User: My target is the YetF C-terminal domain-containing protein from Paenibacillus, possibly just one domain of it. Where does my 94-residue minibinder sit?

Target sequence: MPAQIKYASLPLPLIMNGKVMDKNLEQISQTRFWLKNQIQFRGLKHFKEINLCTLDHKGRMYIVTGE

Starting binder: HEGEEEDEDLNEDEEEIMMLFAQFIHAFADGDEKLARKHLRKLIKFASNSPRDAKRKLKKLFRQFQRQYAGEMTDEMREIFKEVWKLFEEYLDQ

This is the structural model for those sequences.
Amino acid sequence: MPAQIKYASLPLPLIMNGKVMDKNLEQISQTRFWLKNQIQFRGLKHFKEINLCTLDHKGRMYIVTGE
Amino acid sequence: HEGEEEDEDLNEDEEEIMMLFAQFIHAFADGDEKLARKHLRKLIKFASNSPRDAKRKLKKLFRQFQRQYAGEMTDEMREIFKEVWKLFEEYLDQ
């Protein structure tokens, strides 16, 4: 079962300019391991490919890849 | 080991722009047109007072998002994106 997402701080960026926002992951009680799995399910391999990754209170994740 | 051709860290304006962008795209995804337009105006106002590099980063974000999610947009979403580009012409492209 996936961990519950905390609602108070969403929507949040989890990756900006290829760098993981660890403070934001901590706010939603998630890890870099969880985040890696999330992007891998979407066909991506590395955080550095991602310009922006956001998550909302409904669990929707948007990923904007760099060129 | 990762070979890191690291760009510099985001400055405070760029971080704020990305936070505001997140608020916009999720209101946009909810279909809450009024809230999405409110966040868009707030984002454009903030960016208009930001350095040129931050404005370019915001424009790139909008372009990338539109391209990557074009097939999932409703007619209402496409209308909001026409407003995005008008606001760039009016306030951000210098």
């Amino acid at each position: 079962m996936p961990a519950q997402i905390k609602y108070a701080s969403l929507p949040l960026p989890l990756i900006m300019n290829g760098k993981v926002m660890d403070k934001n992951l901590e706010q939603i009680s998630q890890t870099r391991f969880w985040l890696k799995n999330q992007i891998q399910f979407r066909g991506l391999k590395h955080f550095k490919e991602i310009n922006l990754c956001t998550l909302d209170h409904k669990g929707r994740m948007y990923i904007v890849t760099g060129e | 080991h990762e070979g890191e051709e690291e760009d510099e860290d985001l400055n405070e304006d760029e971080e704020e722009i990305m936070m505001l962008f997140a608020q916009f795209i999720h209101a946009f995804a909810d279909g809450d047109e009024k809230l999405a337009r409110k966040h868009l105006r707030k984002l454009i106002k903030f960016a208009s007072n930001s350095p040129r590099d931050a404005k370019r980063k915001l424009k790139k974000l909008f372009r990338q998002f539109q391209r990557q999610y074009a097939g999932e947009m409703t007619d209402e979403m496409r209308e909001i994106f026409k407003e995005v580009w008008k606001l760039f012409e009016e306030y951000l492209d210098q």

Advisor: The site is mostly beta strand, with adjoining loops. Binder helix 1 lies across target Met16, Leu52, Thr54 and Tyr62, while helix 3 meets target Asn51, Leu52 and the stretch from Tyr62 to Thr65. All structures and binding outcomes here are predictions, with no experimental measurements behind them. Each candidate is compared with the template, the best design so far.

User: Binder Ile25, in helix 1, rests against target Tyr62. How does the swap Ile25Thr affect binding strength?

Advisor: Predicted binding strength falls sharply, so the starting design remains the template. No reliable bound arrangement emerges. Threonine is probably too small and polar for this spot beside an aromatic ring.

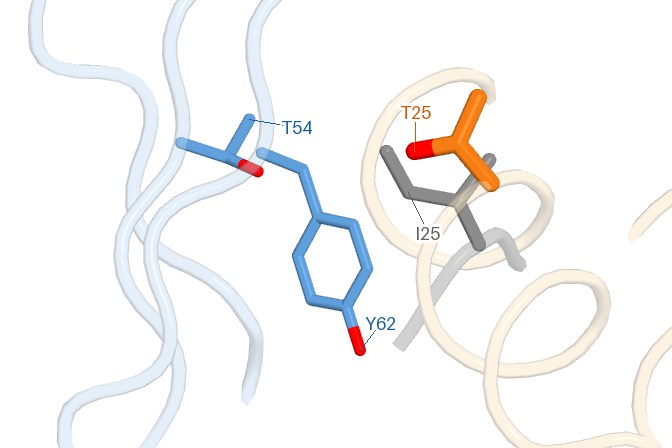
Ile25Thr near target Thr54 and Tyr62, with the old side chain gray, the new one orange and target residues blue. Dashes in these pictures mark polar contacts in a single prediction; only those that persist from model to model count as bonds in the text.

User: Binder Met18, in helix 1, touches target Met16 and Leu52. Should we expect Met18Phe to improve the binder?

Advisor: Yes, a large improvement is expected, and this becomes the template. Phe18 keeps both contacts and adds target Asn51, while binder Glu8 gains a backbone hydrogen bond to target Asn17. A rigid ring may fill this largely nonpolar patch better than flexible methionine.

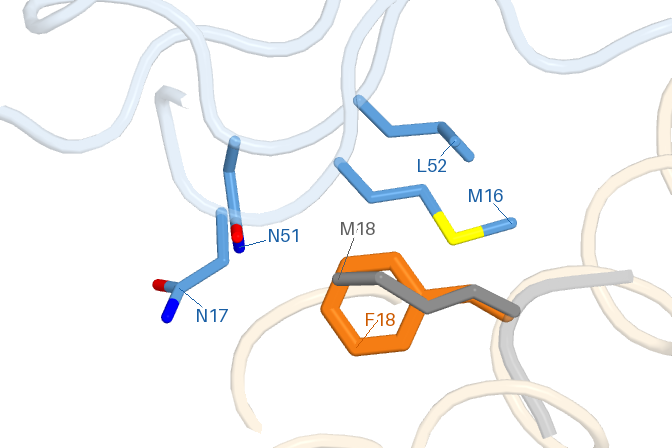
Met18Phe among target Met16, Asn17, Asn51 and Leu52.

User: Binder Gln23 grazes target Pro11, Ile25 meets target Tyr62, and Gln68 in helix 3 hydrogen-bonds to target Thr65. Do Gln23Ile, Ile25Val and Gln68Ile together improve or worsen binding?

Advisor: They worsen predicted binding greatly, and the binder cannot be placed with confidence. Isoleucine cannot make glutamine's side-chain hydrogen bonds, and valine offers less packing surface, but no single swap can be blamed.

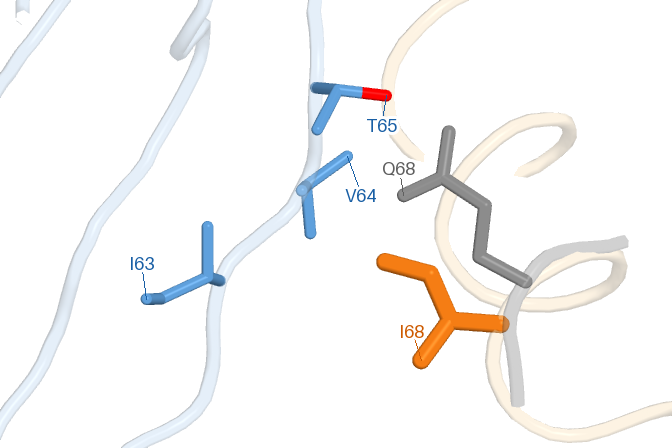
Gln68Ile, laid onto the earlier design's pose, beside target Ile63, Val64 and Thr65.

User: In binder helix 3, Leu61 contacts target Leu52, while Tyr69 touches target Tyr62 and Ile63 and hydrogen-bonds to the latter's backbone. Is the candidate with Leu61Ala and Tyr69His a better binder than the template?

Advisor: No, it is predicted to be much poorer, with no dependable pose. Both side chains shrink, which plausibly loosens the hold of helix 3 on the strands.

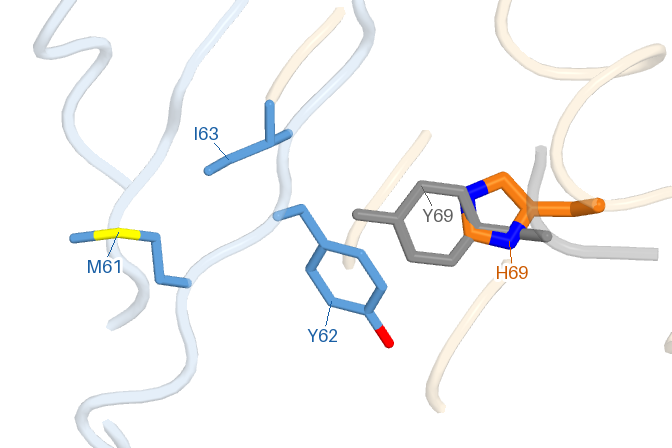
Tyr69His beside target Met61, Tyr62 and Ile63.

User: Binder Phe18 touches target Met16, Asn51 and Leu52, Lys60 brushes target Asn51, and Leu61 meets target Leu52. What's the binding outcome of Phe18Tyr, Lys60Gln and Leu61Phe?

Advisor: A large predicted reduction. Two enlarged side chains might crowd target Leu52, though there is no trustworthy complex to confirm that.

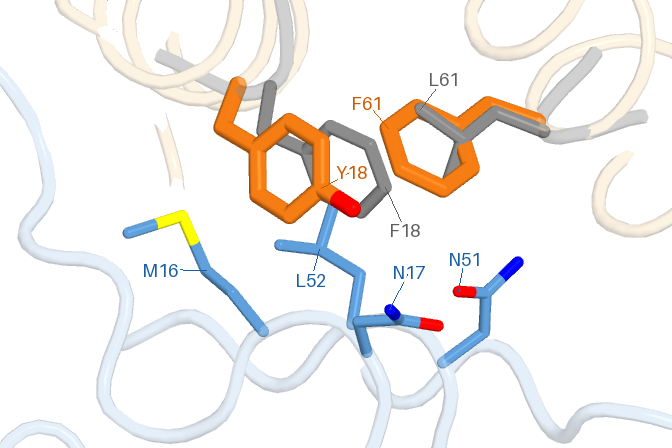
Phe18Tyr and Leu61Phe near target Met16, Asn17, Asn51 and Leu52.

User: Binder Glu8, in a loop, hydrogen-bonds through its backbone to target Asn17. What is the impact of Glu8Gly?

Advisor: Computed binding strength is essentially unaffected, and the template keeps Glu8. Glycine makes the same bond, presumably because it requires no side chain.

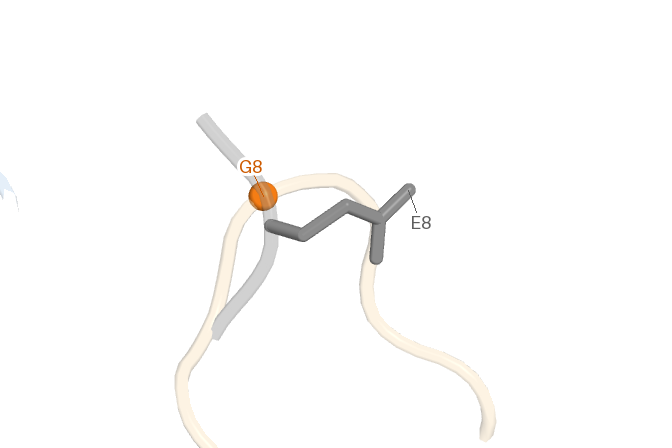
Glu8Gly, with no target residue close enough to draw.

User: Binder Glu6, in the loop, grazes target Asn17, Gln23 grazes target Pro11, and Ile25 contacts target Tyr62. Should Glu6Trp, Gln23Val and Ile25Phe bring an improvement?

Advisor: No, expect a steep decline. The candidate finds no convincing position on the target. The added aromatic bulk may not fit, but the swaps' effects cannot be separated.

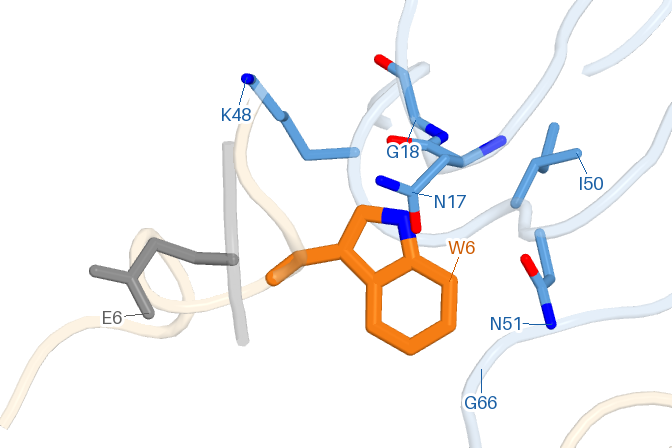
Glu6Trp with nearby target residues, including Asn17, Lys48 and Asn51.

User: Binder His26, in helix 1, touches target Pro11 and Tyr62 and hydrogen-bonds to target Thr54 and Asp56. Glu6 just reaches target Asn17. Does Glu6Asp with His26Arg improve or worsen binding?

Advisor: It worsens modelled binding severely. Asp6 has no steady contact, and Arg26 keeps target Pro11 but trades both hydrogen bonds for one to target His57. Binder Ala22 also loses its packing on target Thr54. Arginine seems too long for histidine's niche.

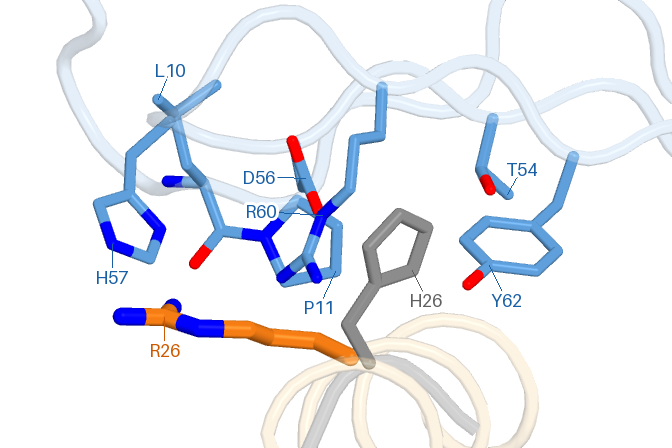
His26Arg near target Pro11, Thr54, Asp56 and His57.

User: Binder Phe18 and His26 have the contacts just described, and Gln68 bonds to target Thr65. Is a version with Phe18Tyr, His26Asn and Gln68Tyr better than the template?

Advisor: No, it is predicted to be poorer. Tyr18 adds a hydrogen bond to target Asn51, but Asn26 touches only target Pro11, and Tyr68 leans on target Thr65 without bonding. The lost hydrogen bonds probably outweigh the new one.

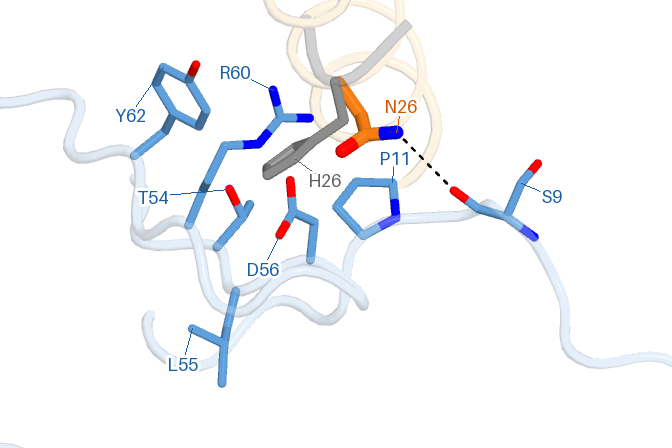
His26Asn near target Pro11, Thr54, Asp56 and Tyr62.

User: In binder helix 1, Glu15 touches target Met16, while Ala29 touches target Tyr62 and makes a backbone hydrogen bond to target Arg60. What's the outcome of Glu15Ile with Ala29Met?

Advisor: A large predicted improvement, and both swaps enter the template. Ile15 lies against target Met16 and Met29 against target Tyr62, although the Arg60 bond disappears and binder Ile25 and Phe65 lose their packing on that tyrosine. Better nonpolar coverage is a likely reason, and either swap could supply it.

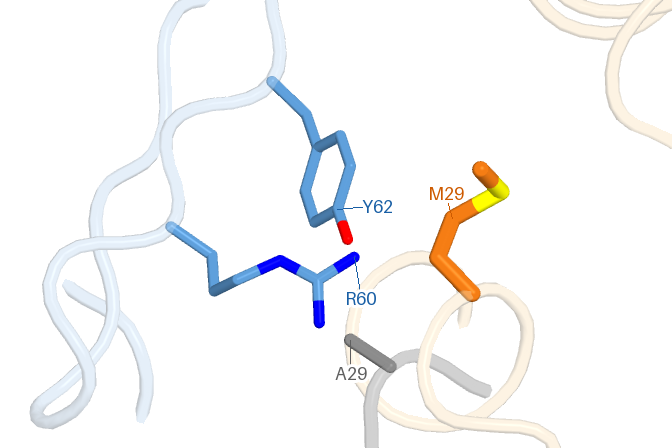
Ala29Met beside target Arg60 and Tyr62.

User: Binder Gln68 packs against target Thr65 and hydrogen-bonds to both its backbone and side chain. How does Gln68Asn affect binding strength?

Advisor: Predicted strength is about the same, so Gln68 stays. Asn68 retains only the bond to the target backbone, suggesting that a shorter amide suffices here.

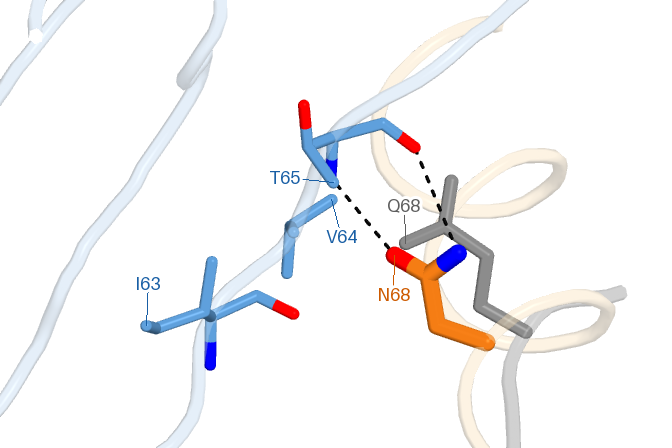
Gln68Asn alongside target Ile63, Val64 and Thr65.

User: Binder Met19 contacts target Pro13 and Met16, Gln23 now rests on target Pro11, and Arg67 in helix 3 has no steady partner. Should we expect a gain from Met19Glu, Gln23His and Arg67Glu?

Advisor: Yes, improvement is expected, and all three join the template. Glu19 keeps methionine's partners, His23 meets target Leu10, and binder Glu67 still has no steady contact. These contacts do not clearly explain the gain.

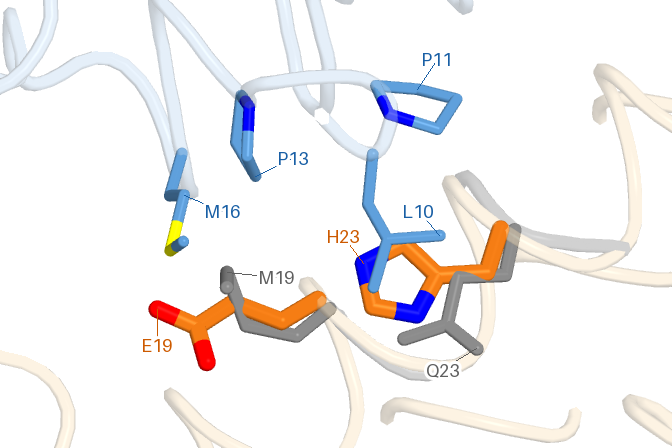
Met19Glu and Gln23His near target Leu10, Pro11, Pro13 and Met16.

User: Binder Glu8 now only grazes target Asn17, Ile25 skims target Leu52, Thr54 and Tyr62, and Leu61 sits against target Leu52. Do Glu8Asn, Ile25Leu and Leu61Asp help or hurt?

Advisor: They hurt predicted binding badly. The Asn8 backbone bonds to target Lys19, Leu25 touches target Tyr62, and Asp61 leaves target Leu52 to hydrogen-bond with target Asn51. Replacing a hydrophobic contact with a charge may cost more than the new bonds return.

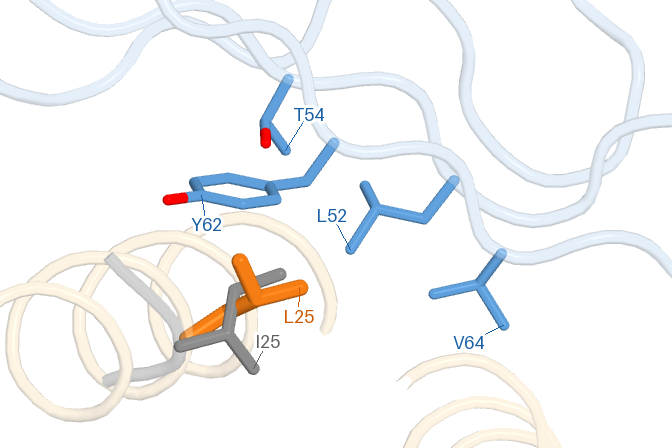
Ile25Leu among target Leu52, Thr54, Tyr62 and Val64.

User: Binder Glu4, in the loop, brushes target Lys48. Phe18 covers target Met16, Asn51 and Leu52, while Tyr69 touches target Tyr62 and bonds to the target Ile63 backbone. Do Glu4Leu, Phe18Tyr and Tyr69Ala make a better binder?

Advisor: No, a poorer one is predicted. Tyr18 again bonds to target Asn51, but neither Leu4 nor Ala69 holds a steady contact. Losing both the ring and the hydrogen bond of Tyr69 is a plausible cause, though not an isolated one.

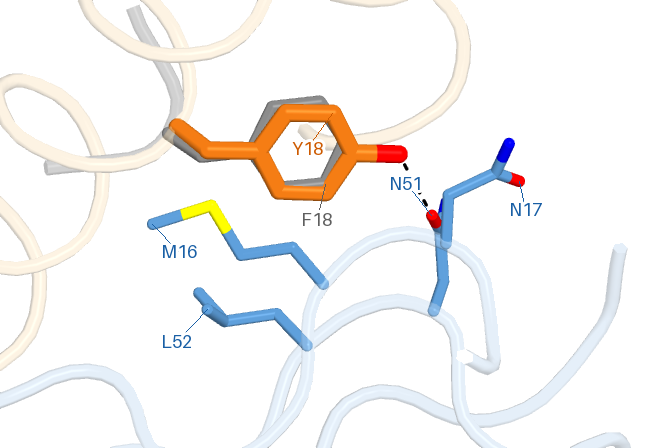
Phe18Tyr among target Met16, Asn17, Asn51 and Leu52.

User: Binder Asp7, in the loop, touches target Lys19, and Ala22 in helix 1 touches target Thr54. What comes of Asp7Glu with Ala22Glu?

Advisor: A large reduction in computed binding. Glu7 forms a salt bridge with target Lys48, and Glu22 hydrogen-bonds to target Thr54 and the target Leu12 backbone. However, binder Ile15, Glu19 and His23 each lose a contact. Wedging a charged group into alanine's space may disturb the seating of helix 1.

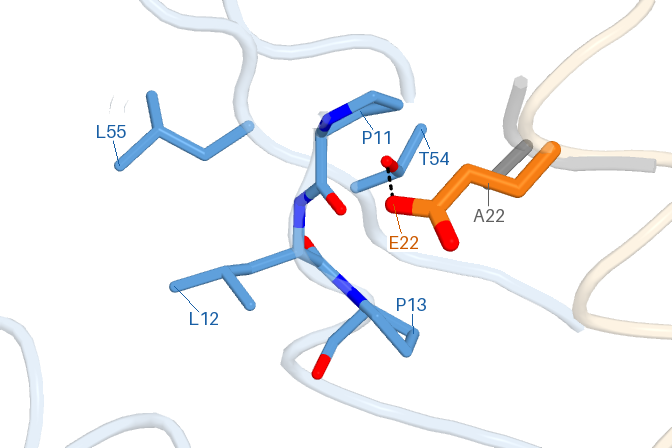
Ala22Glu near target Pro11, Leu12, Pro13 and Thr54.

User: Binder Met29 lies against target Tyr62. What is the impact of Met29Phe?

Advisor: Predicted binding strength decreases. Phe29 still touches that tyrosine, so the contacts give no clear cause. Flexible methionine may simply fit it better.

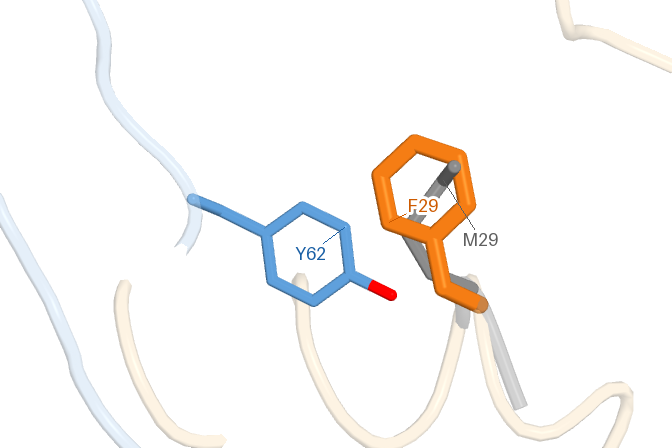
Met29Phe beside target Tyr62.

User: Binder Lys60, in helix 3, lightly touches target Asn51 and Glu67. Should Lys60Glu improve the binder?

Advisor: No, expect a decline. Glu60 has no steady contact, and binder Gln64 loses its bond to the target Thr65 backbone. Reversing the charge may turn a weak attraction to target Glu67 into repulsion.

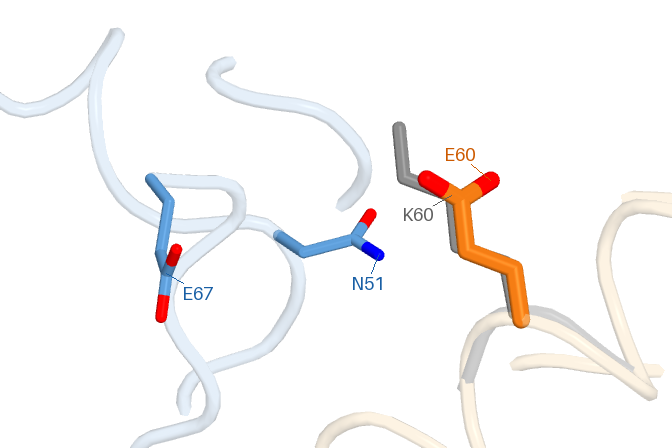
Lys60Glu near target Asn51 and Glu67.

User: Binder Glu19 rests on target Pro13 and Met16. Does Glu19Lys improve or worsen binding?

Advisor: It worsens predicted binding. The new lysine only skims those residues, and binder His23 shifts from target Leu10 to Pro11. Looser packing or the reversed charge could be responsible.

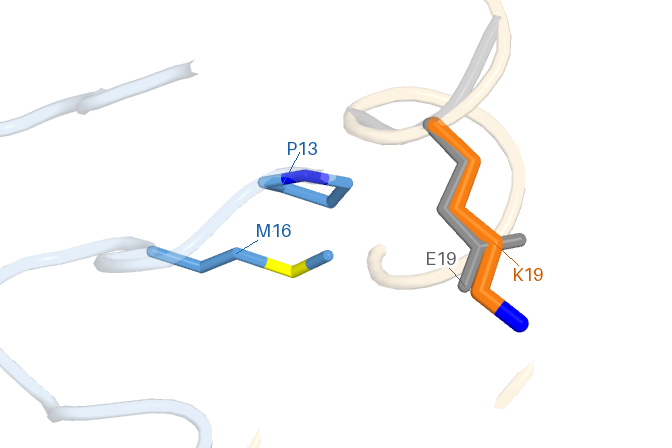
Glu19Lys beside target Pro13 and Met16.

User: Binder Asp7 touches target Lys19, binder Leu10 in the loop contacts target Met16 and Asn17, and Phe21 in helix 1 meets target Leu52. What's the outcome of Asp7Asn, Leu10Gln and Phe21Glu?

Advisor: A large predicted reduction, with no credible bound pose. Two hydrophobic side chains turn polar or charged, which probably suits target Met16 and Leu52 poorly.

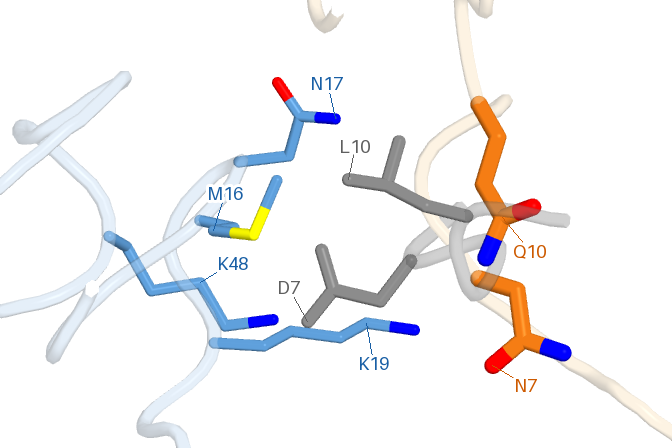
Asp7Asn and Leu10Gln near target Met16, Asn17, Lys19 and Lys48.

User: Which design is best overall?

Advisor: The template carrying Glu15Ile, Met18Phe, Met19Glu, Gln23His, Ala29Met and Arg67Glu. It is predicted to bind far better than the start, with a confidently modelled interface.

Final binder: HEGEEEDEDLNEDEIEIFELFAHFIHAFMDGDEKLARKHLRKLIKFASNSPRDAKRKLKKLFRQFQEQYAGEMTDEMREIFKEVWKLFEEYLDQ

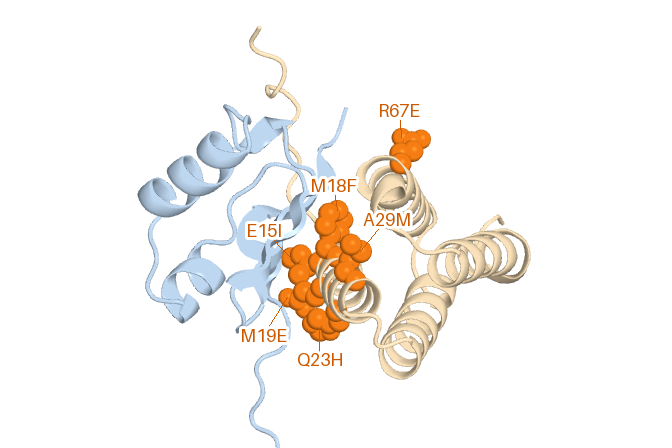
The final complex, with the target pale blue, the binder pale orange and side chains that differ from the start as orange spheres.

User: What does this target want from a binder?

Advisor: The predictions favor nonpolar cover for target Met16, Leu52 and Tyr62. Binder Phe18 has the clearest individual support, with Leu10, Ile15, Phe21 and Leu61 completing the cover of the first two. Near target Tyr62, they favor isoleucine over threonine at binder position 25 and methionine over phenylalanine at 29.

They also favor well-placed hydrogen bonds: binder His26 to target Thr54 and Asp56, Tyr69 to the target Ile63 backbone, and amides at binder positions 64 and 68 to target Asn51 and Thr65. Binder position 22 seems best kept small.

They disfavor reversing the charge of binder Glu19 or Lys60. From combined swaps, and so less certainly, they also argue against acidic residues at binder positions 21, 22 and 61, tyrosine at 18, and replacing His26 or Tyr69. A new hydrogen bond does not appear to repay the loss of good packing.